A tryptophan on one strand of an ester cyclase from Streptosporangiaceae marked the edge of the site studied here. The binder was a nanobody. Every complex was modelled, so structures and binding outcomes alike are predictions, not measurements.

Target: MSDLWAVKRQLADALNEHNLEAVLEVFSPDAVLVSPFGVAEGHEQIGWMYEQVFRSFPDFQLIVWYEATACDAPMMVEWTATGTHLGPILLPDGREMEATNRPVTFRGTCASFVEDGKIKTHREYFDQLELYTQLGLGLAEVAS

Starting nanobody: EVQLVESGGGLVQAGGSLRLSCVASGITSDLYSMAWYRQPPGNERDWVATIGRSYTVYADSVKGRFTVSRDNAKNTLYLQMNSLEPEDTATYYCWDFFRRIWGQGTLVTVSS

In silico complex, binder last:
């Protein structure tokens, strides 16, 4: 077993404790996080992104499925995230959606590249529609 | 078929206590994050508390009065409700985040 996986477990533990400082310690100071929400570069932007998660879902919890892959360069895992929509959430169009009190469960994968014991690049992949339909939003056809 | 069944509701005077249970049947894997919700008569369903493996969070309106716990060996979630107030009158539901299922609910009526 490689020490590389310890970094990933530290991130999951820190997220489950809602400990922003511990989350950031897992990332290198110049790390890049890429997700469907956008690109965050460095601790300030990465911290802001995770802070929004905790703001929107004060009971946020993450289940990581470490045995879903054997890939460690990058380290790839599947995950399930759960929470209750109890705070504002920023939508891709820049609007804030007020709390709906609805529970959400959504799944994804991520790939992490580690250098010198810290995450240098972190890429998140998840279905935004799975999340938004649980919040009461849906697809709308673009008028032709 | 996986089902959640709540029990323990009833009529209680203000200041009293009740303990609700939610039994998960048909489960072949672990329970993960679970929650209690309640729906007051004529109102929307409101969040009460969430329990994860090592993390619990309560709505402000119930902090210090309600305690959520679980017994994984029995696949059962509990809600201990103390110092009940008339505003706590509602149908209480349990929710399994992982399986995305609701229980059928148990009615709690708190009288003055």

Residues are numbered sequentially along each chain, not by an antibody scheme. The tryptophan, target W65, initially met binder Y32 and F98, while the binder's CDR2 lay over target D59 and Q61. Each mutant was built on and compared with the best design so far, called the template. Swaps always name binder residues.

## Mutant 1: F98→Y + R100→N

In CDR3, F98 rested on target W65, and R100 on target T105 and Q134. This variant was predicted to bind far more weakly than the template. No reliable complex emerged. The added hydroxyl or the shorter side chain at 100 could have been responsible.

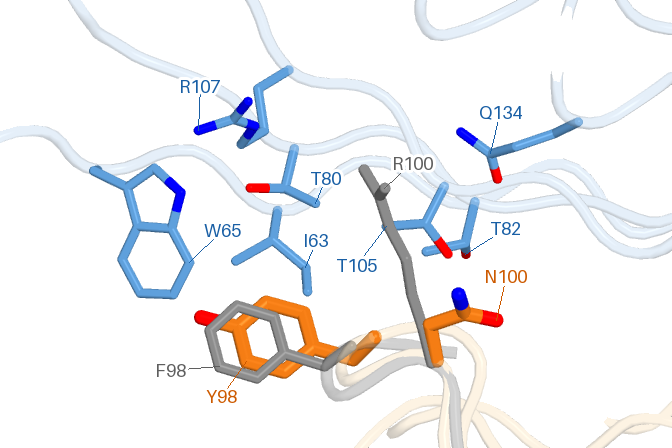
F98→Y + R100→N on the template's pose near target W65, T105 and Q134, with old side chains gray, new ones orange and target residues blue. Only one of the repeated predictions is pictured each time, with dashes for its possible hydrogen bonds; the text follows the consensus of the predictions, so the two can differ.

## Mutant 2: S54→G

S54, in CDR2, made no lasting contact with the target. I'd call the swap a winner for predicted binding, and it became the template. G54 made no lasting contact either, so the interface did not explain the gain. Glycine may have let the loop turn more easily.

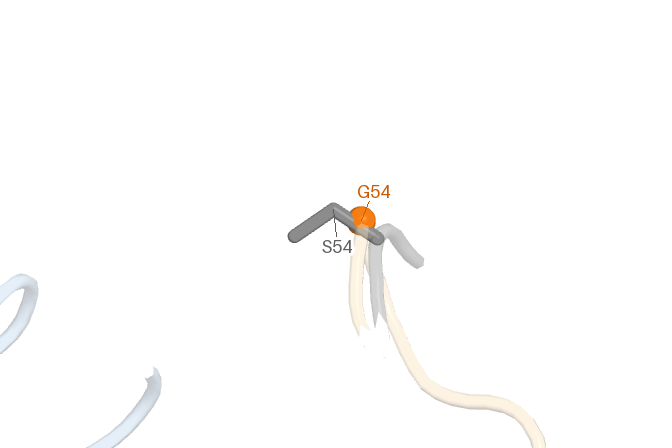
S54→G, with no target residue near enough to draw.

## Mutant 3: T50→N + V57→D

Both CDR2 residues touched target D59, T50 through a hydrogen bond. With these swaps, the modelled binder appeared to bind far less tightly. Its placement was uncertain. An aspartate beside D59 would plausibly be repelled, though N50 may also have hurt.

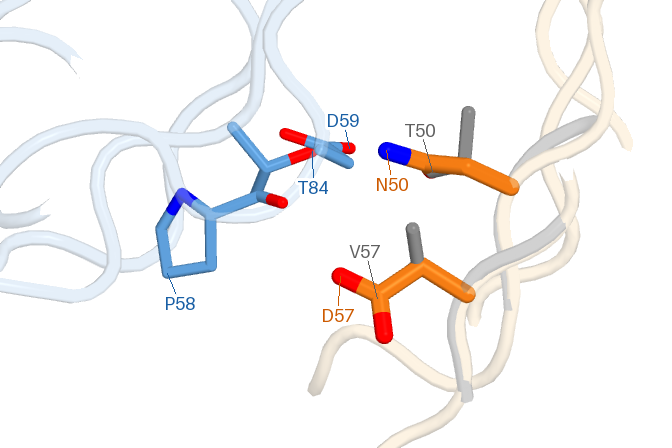
T50→N + V57→D on the template's pose, beside target P58, D59 and T84.

## Mutant 4: V57→T + F98→R

V57 lay against target D59, and F98 against target W65. Predicted binding worsened sharply, and no dependable pose was found. Both swaps made a hydrophobic contact more polar, and either might have been costly.

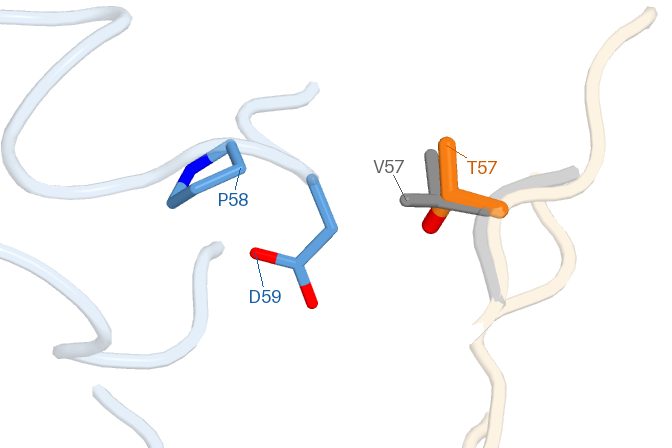
V57→T on the template's pose, next to target P58 and D59.

## Mutant 5: F98→W + R100→Y

These swaps again replaced the residues touching target W65, T105 and Q134. They yielded a binder expected to grip less firmly than the template. W98 reached target W65 and T80, while Y100 hydrogen-bonded to the T105 backbone but left Q134. Binder Y37 also moved its hydrogen bond from target N101 to T84. Bulk at 98 or the missing arginine may have outweighed the new contacts.

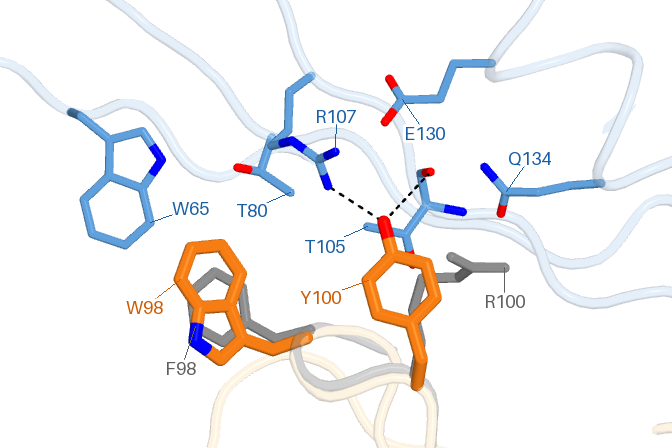
F98→W + R100→Y among target W65, T80, T105 and Q134.

## Mutant 6: S33→A + F98→M

S33, in CDR1, hydrogen-bonded to target T82, and F98 leaned on target W65. The variant was expected to bind much more weakly. It could not be placed with confidence. Alanine removed a hydroxyl and methionine replaced a rigid ring with a flexible chain, but their effects could not be separated.

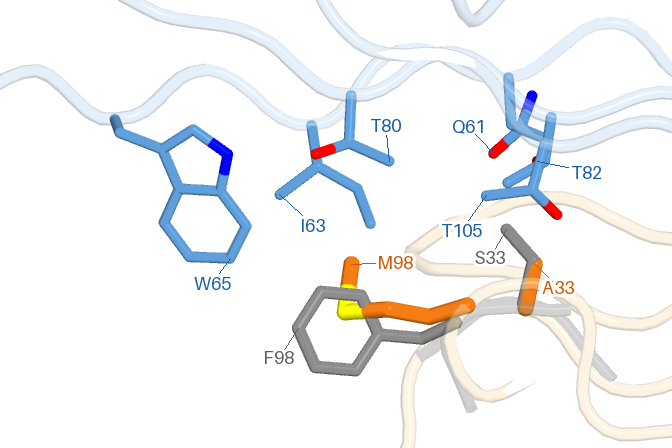
S33→A + F98→M on the template's pose, near target I63, W65 and T82.

## Mutant 7: S33→V

This time only S33, the partner of target T82, changed. I'd call it a heavy loser for predicted binding. No convincing pose formed. In this template, valine apparently could not make up for the serine's hydrogen bond.

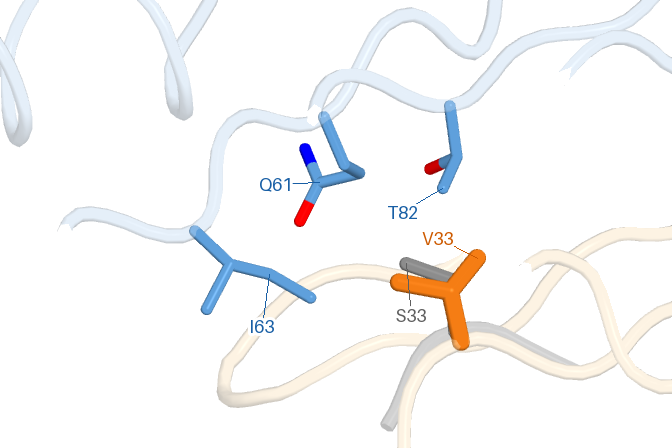
S33→V on the template's pose, facing target Q61, I63 and T82.

## Mutant 8: Y55→R + F98→I

Y55, in CDR2, touched target H18 and Q61, and F98 still sat on target W65. With this pair, the modelled binder appeared to bind more tightly, and both swaps entered the template. R55 ran along target N16, E17 and H18, hydrogen-bonding to H18 and the P58 backbone. I98 settled on target I63 and T80. A positive charge near E17 and a branched hydrocarbon against I63 both made chemical sense, though neither was tested alone.

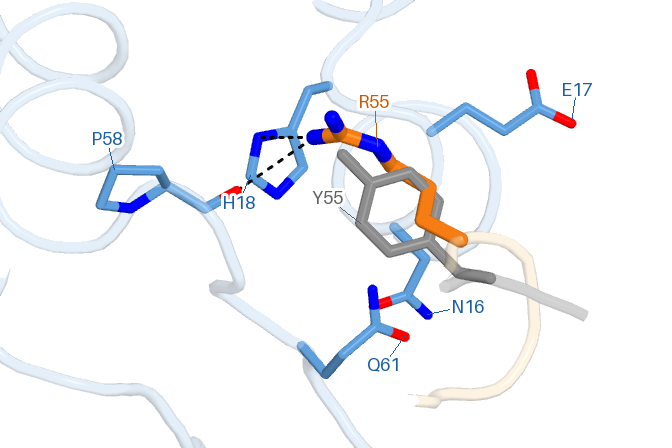
Y55→R beside target N16, E17, H18 and P58.

## Mutant 9: I98→V

I98 was nestled against target I63 and T80. Predicted binding held with the swap, and the template kept isoleucine. V98 only grazed target I63 and T105, suggesting that snug packing here was not essential.

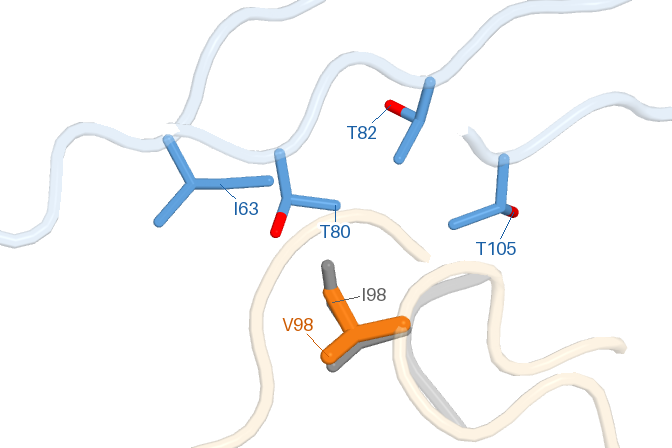
I98→V near target I63, T80 and T105.

## Mutant 10: G52→D

G52, in CDR2, just brushed target Q61. The swap yielded a binder predicted to grip far less firmly. D52 found no steady partner and the pose shifted, pulling binder Y32 off target I63 and W65 and loosening S33 from T82. There was probably no room for a charged side chain.

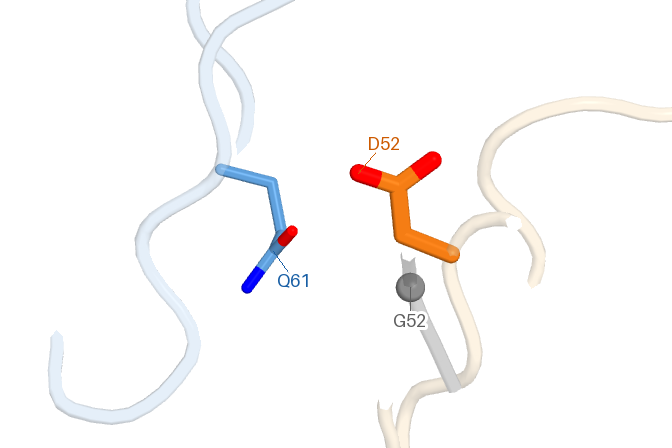
G52→D next to target Q61.

## Mutant 11: S33→V + R53→S

S33 hydrogen-bonded to target T82, and the backbone of R53 to target Q61. This variant was predicted to bind more strongly, and it became the template. V33 packed against target Q61 and I63. S53 kept the backbone bond and added a hydrogen bond to target N16. Binder Y37 traded its bond with target N101 for one with T84, binder W47 bonded to target D59, and R55 let go of N16 and P58.

The same valine had fared badly in mutant 7. Its value evidently depended on its surroundings, which now differed at binder positions 53, 55 and 98.

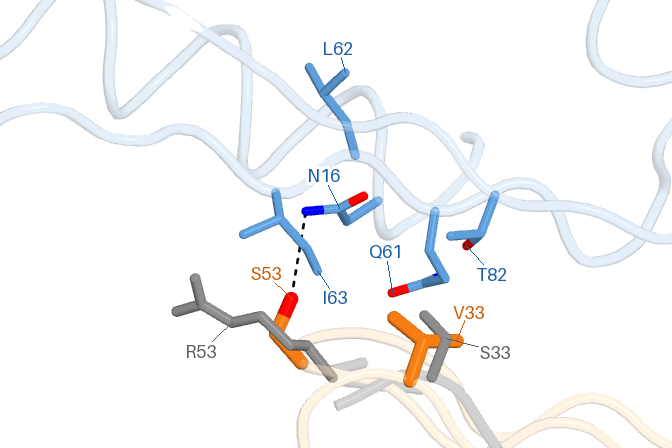
S33→V + R53→S near target N16, Q61, I63 and T82.

## Mutant 12: G54→S + F97→T

The G54 backbone now bonded to target Q61. F97, in CDR3, covered target T82, G83 and P103, with its backbone bonded to T105. I'd call the pair a loser for predicted binding. S54 lost the Q61 bond and only skimmed target N16 and E17. T97 kept T82 and T105 but no longer reached G83 or P103. Both losses probably counted, since glycine had already outperformed serine at 54.

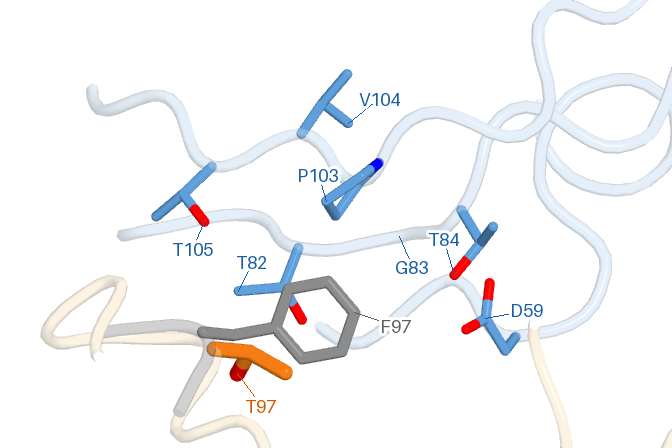
F97→T over target T82, G83, P103 and T105.

## Mutant 13: R55→H + V57→I

R55 lay against target E17, and V57 against target D59. With these swaps, the modelled binder appeared to bind about as tightly, so the template stood. H55 touched target N16 and E17, and I57 stayed on D59. A full positive charge at 55 seemed dispensable.

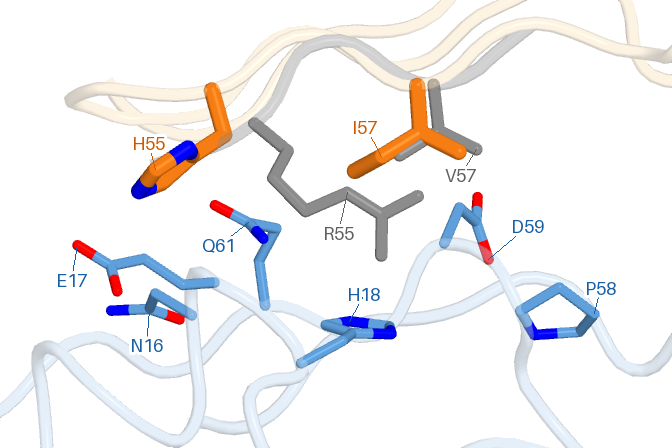
R55→H + V57→I beside target N16, E17 and D59.

## Mutant 14: R55→Y + F97→H

R55 touched target E17, and F97 spanned target T82, G83 and P103. Predicted binding worsened. Y55 contacted target E17, H18 and Q61 and bonded to the P58 backbone, while H97 kept the phenylalanine's partners. The contacts did not explain the decline. A more polar ring at 97 or the return of tyrosine at 55 might have.

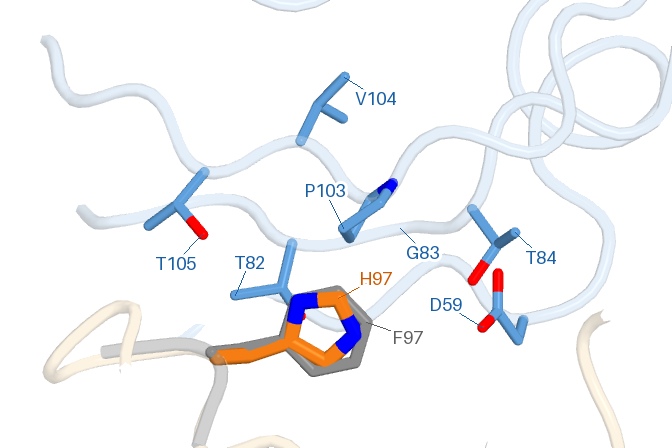
F97→H over target T82, G83 and P103.

## Mutant 15: Y32→K + S53→R

Y32 rested on target I63 and W65, and S53 bonded to target N16 and Q61. The pair yielded a binder expected to grip about as firmly, and it was not kept. K32 met the same residues as tyrosine, probably through its hydrocarbon stem. R53 gave up N16 but touched target I63, which binder I98 left. Neither the ring at 32 nor the N16 bond looked indispensable.

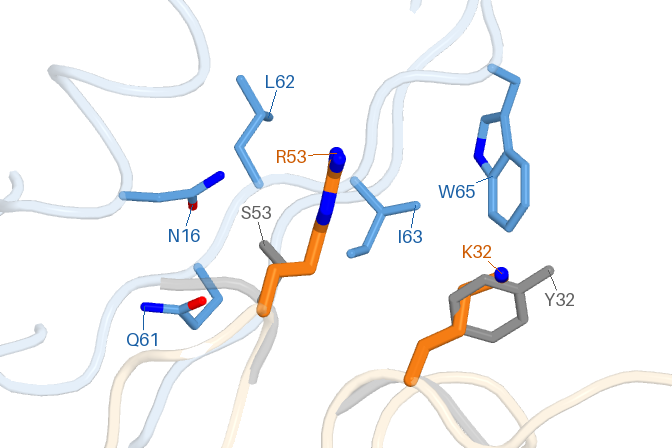
Y32→K + S53→R near target N16, Q61, I63 and W65.

## Mutant 16: F97→H + R100→E

F97 covered the patch around target G83, and R100 leaned on target T105. The variant was expected to bind more weakly. H97 added hydrogen bonds to target T105 and the V104 backbone, and E100 still touched T105. Those bonds may not have repaid the cost of burying a polar ring, although the charge reversal at 100 was also suspect.

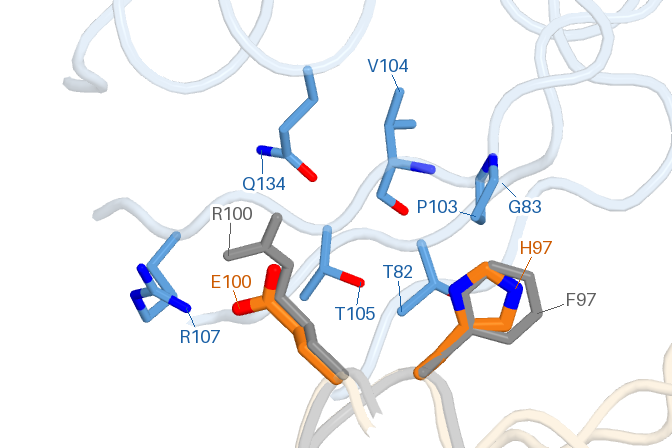
F97→H + R100→E around target P103, V104 and T105.

## Mutant 17: T50→R

T50 sat against target D59 and hydrogen-bonded to it. I'd call this swap a major loser for predicted binding. R50 formed a salt bridge with D59 and bonded to its backbone and to target T82, yet binder V33 lost target Q61. Crowding by the long side chain probably outweighed the favorable charge.

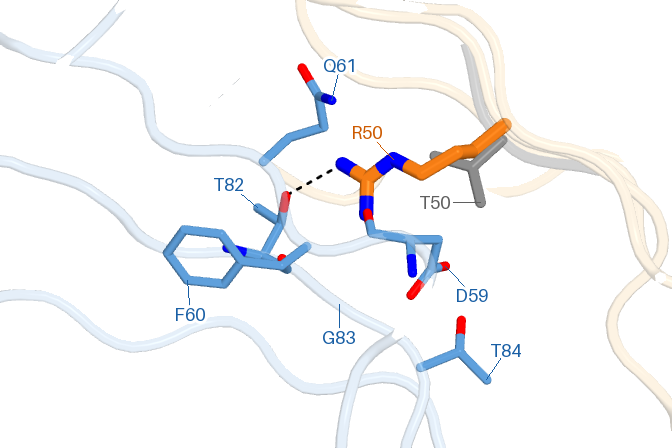
T50→R among target D59, Q61 and T82.

## Mutant 18: T50→F + R100→A

T50 held target D59, and R100 touched target T105. With these swaps, the modelled binder appeared to bind far less tightly. F50 lay on target D59 and Q61 without a hydrogen bond, and A100 had no steady contact. Binder W47 lost its bond to D59, and Y32 slipped off target W65. Bulk at 50 was again a likely problem, perhaps compounded by trimming R100.

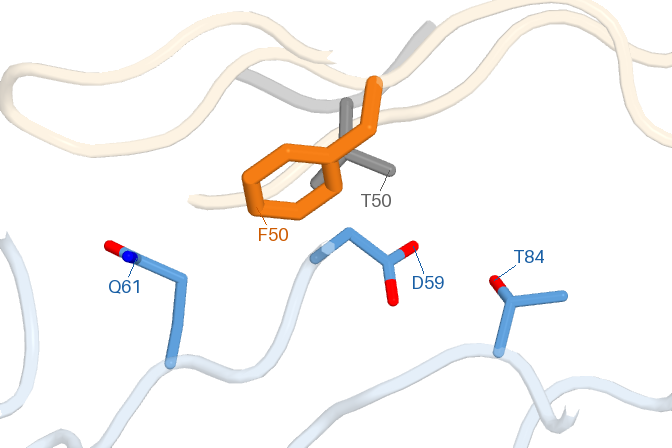
T50→F beside target D59, Q61 and T84.

## What the predictions favored

The best design was mutant 11, carrying S33→V + R53→S + S54→G + Y55→R + F98→I. It had a confidently modelled interface and was predicted to bind far better than the start.

Final nanobody: EVQLVESGGGLVQAGGSLRLSCVASGITSDLYVMAWYRQPPGNERDWVATIGSGRTVYADSVKGRFTVSRDNAKNTLYLQMNSLEPEDTATYYCWDFIRRIWGQGTLVTVSS

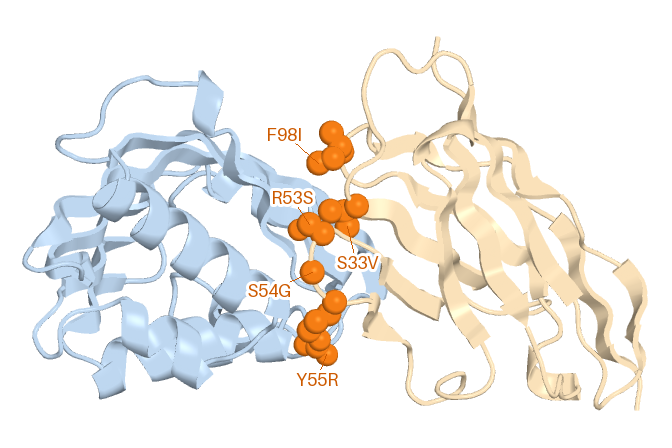
The final complex, with the target pale blue, the binder pale orange and side chains changed from the start as orange spheres.

The predictions favored a compact CDR2: threonine at 50 to hydrogen-bond with target D59, and glycine at 52 and 54 beside target Q61. In CDR3, they favored phenylalanine at 97 over target T82, G83 and P103, and isoleucine or valine at 98 near target I63. Framework Y37, W47 and W102, with CDR3's W95, supplied aromatic contacts across target T84, L86 and P103, but were never varied.

There was more latitude elsewhere. Arginine or histidine at 55 suited target E17, valine or isoleucine served at 57, and tyrosine or lysine at 32 could cover target I63 and W65. Valine at 33 was favored only alongside the later changes.

The models argued against larger residues at 50 and aspartate at 52. Polar residues at 57 or 97 and replacements for R100 also fared poorly, though always in paired swaps. Extra hydrogen bonds, and even a salt bridge, did not guarantee better predicted binding.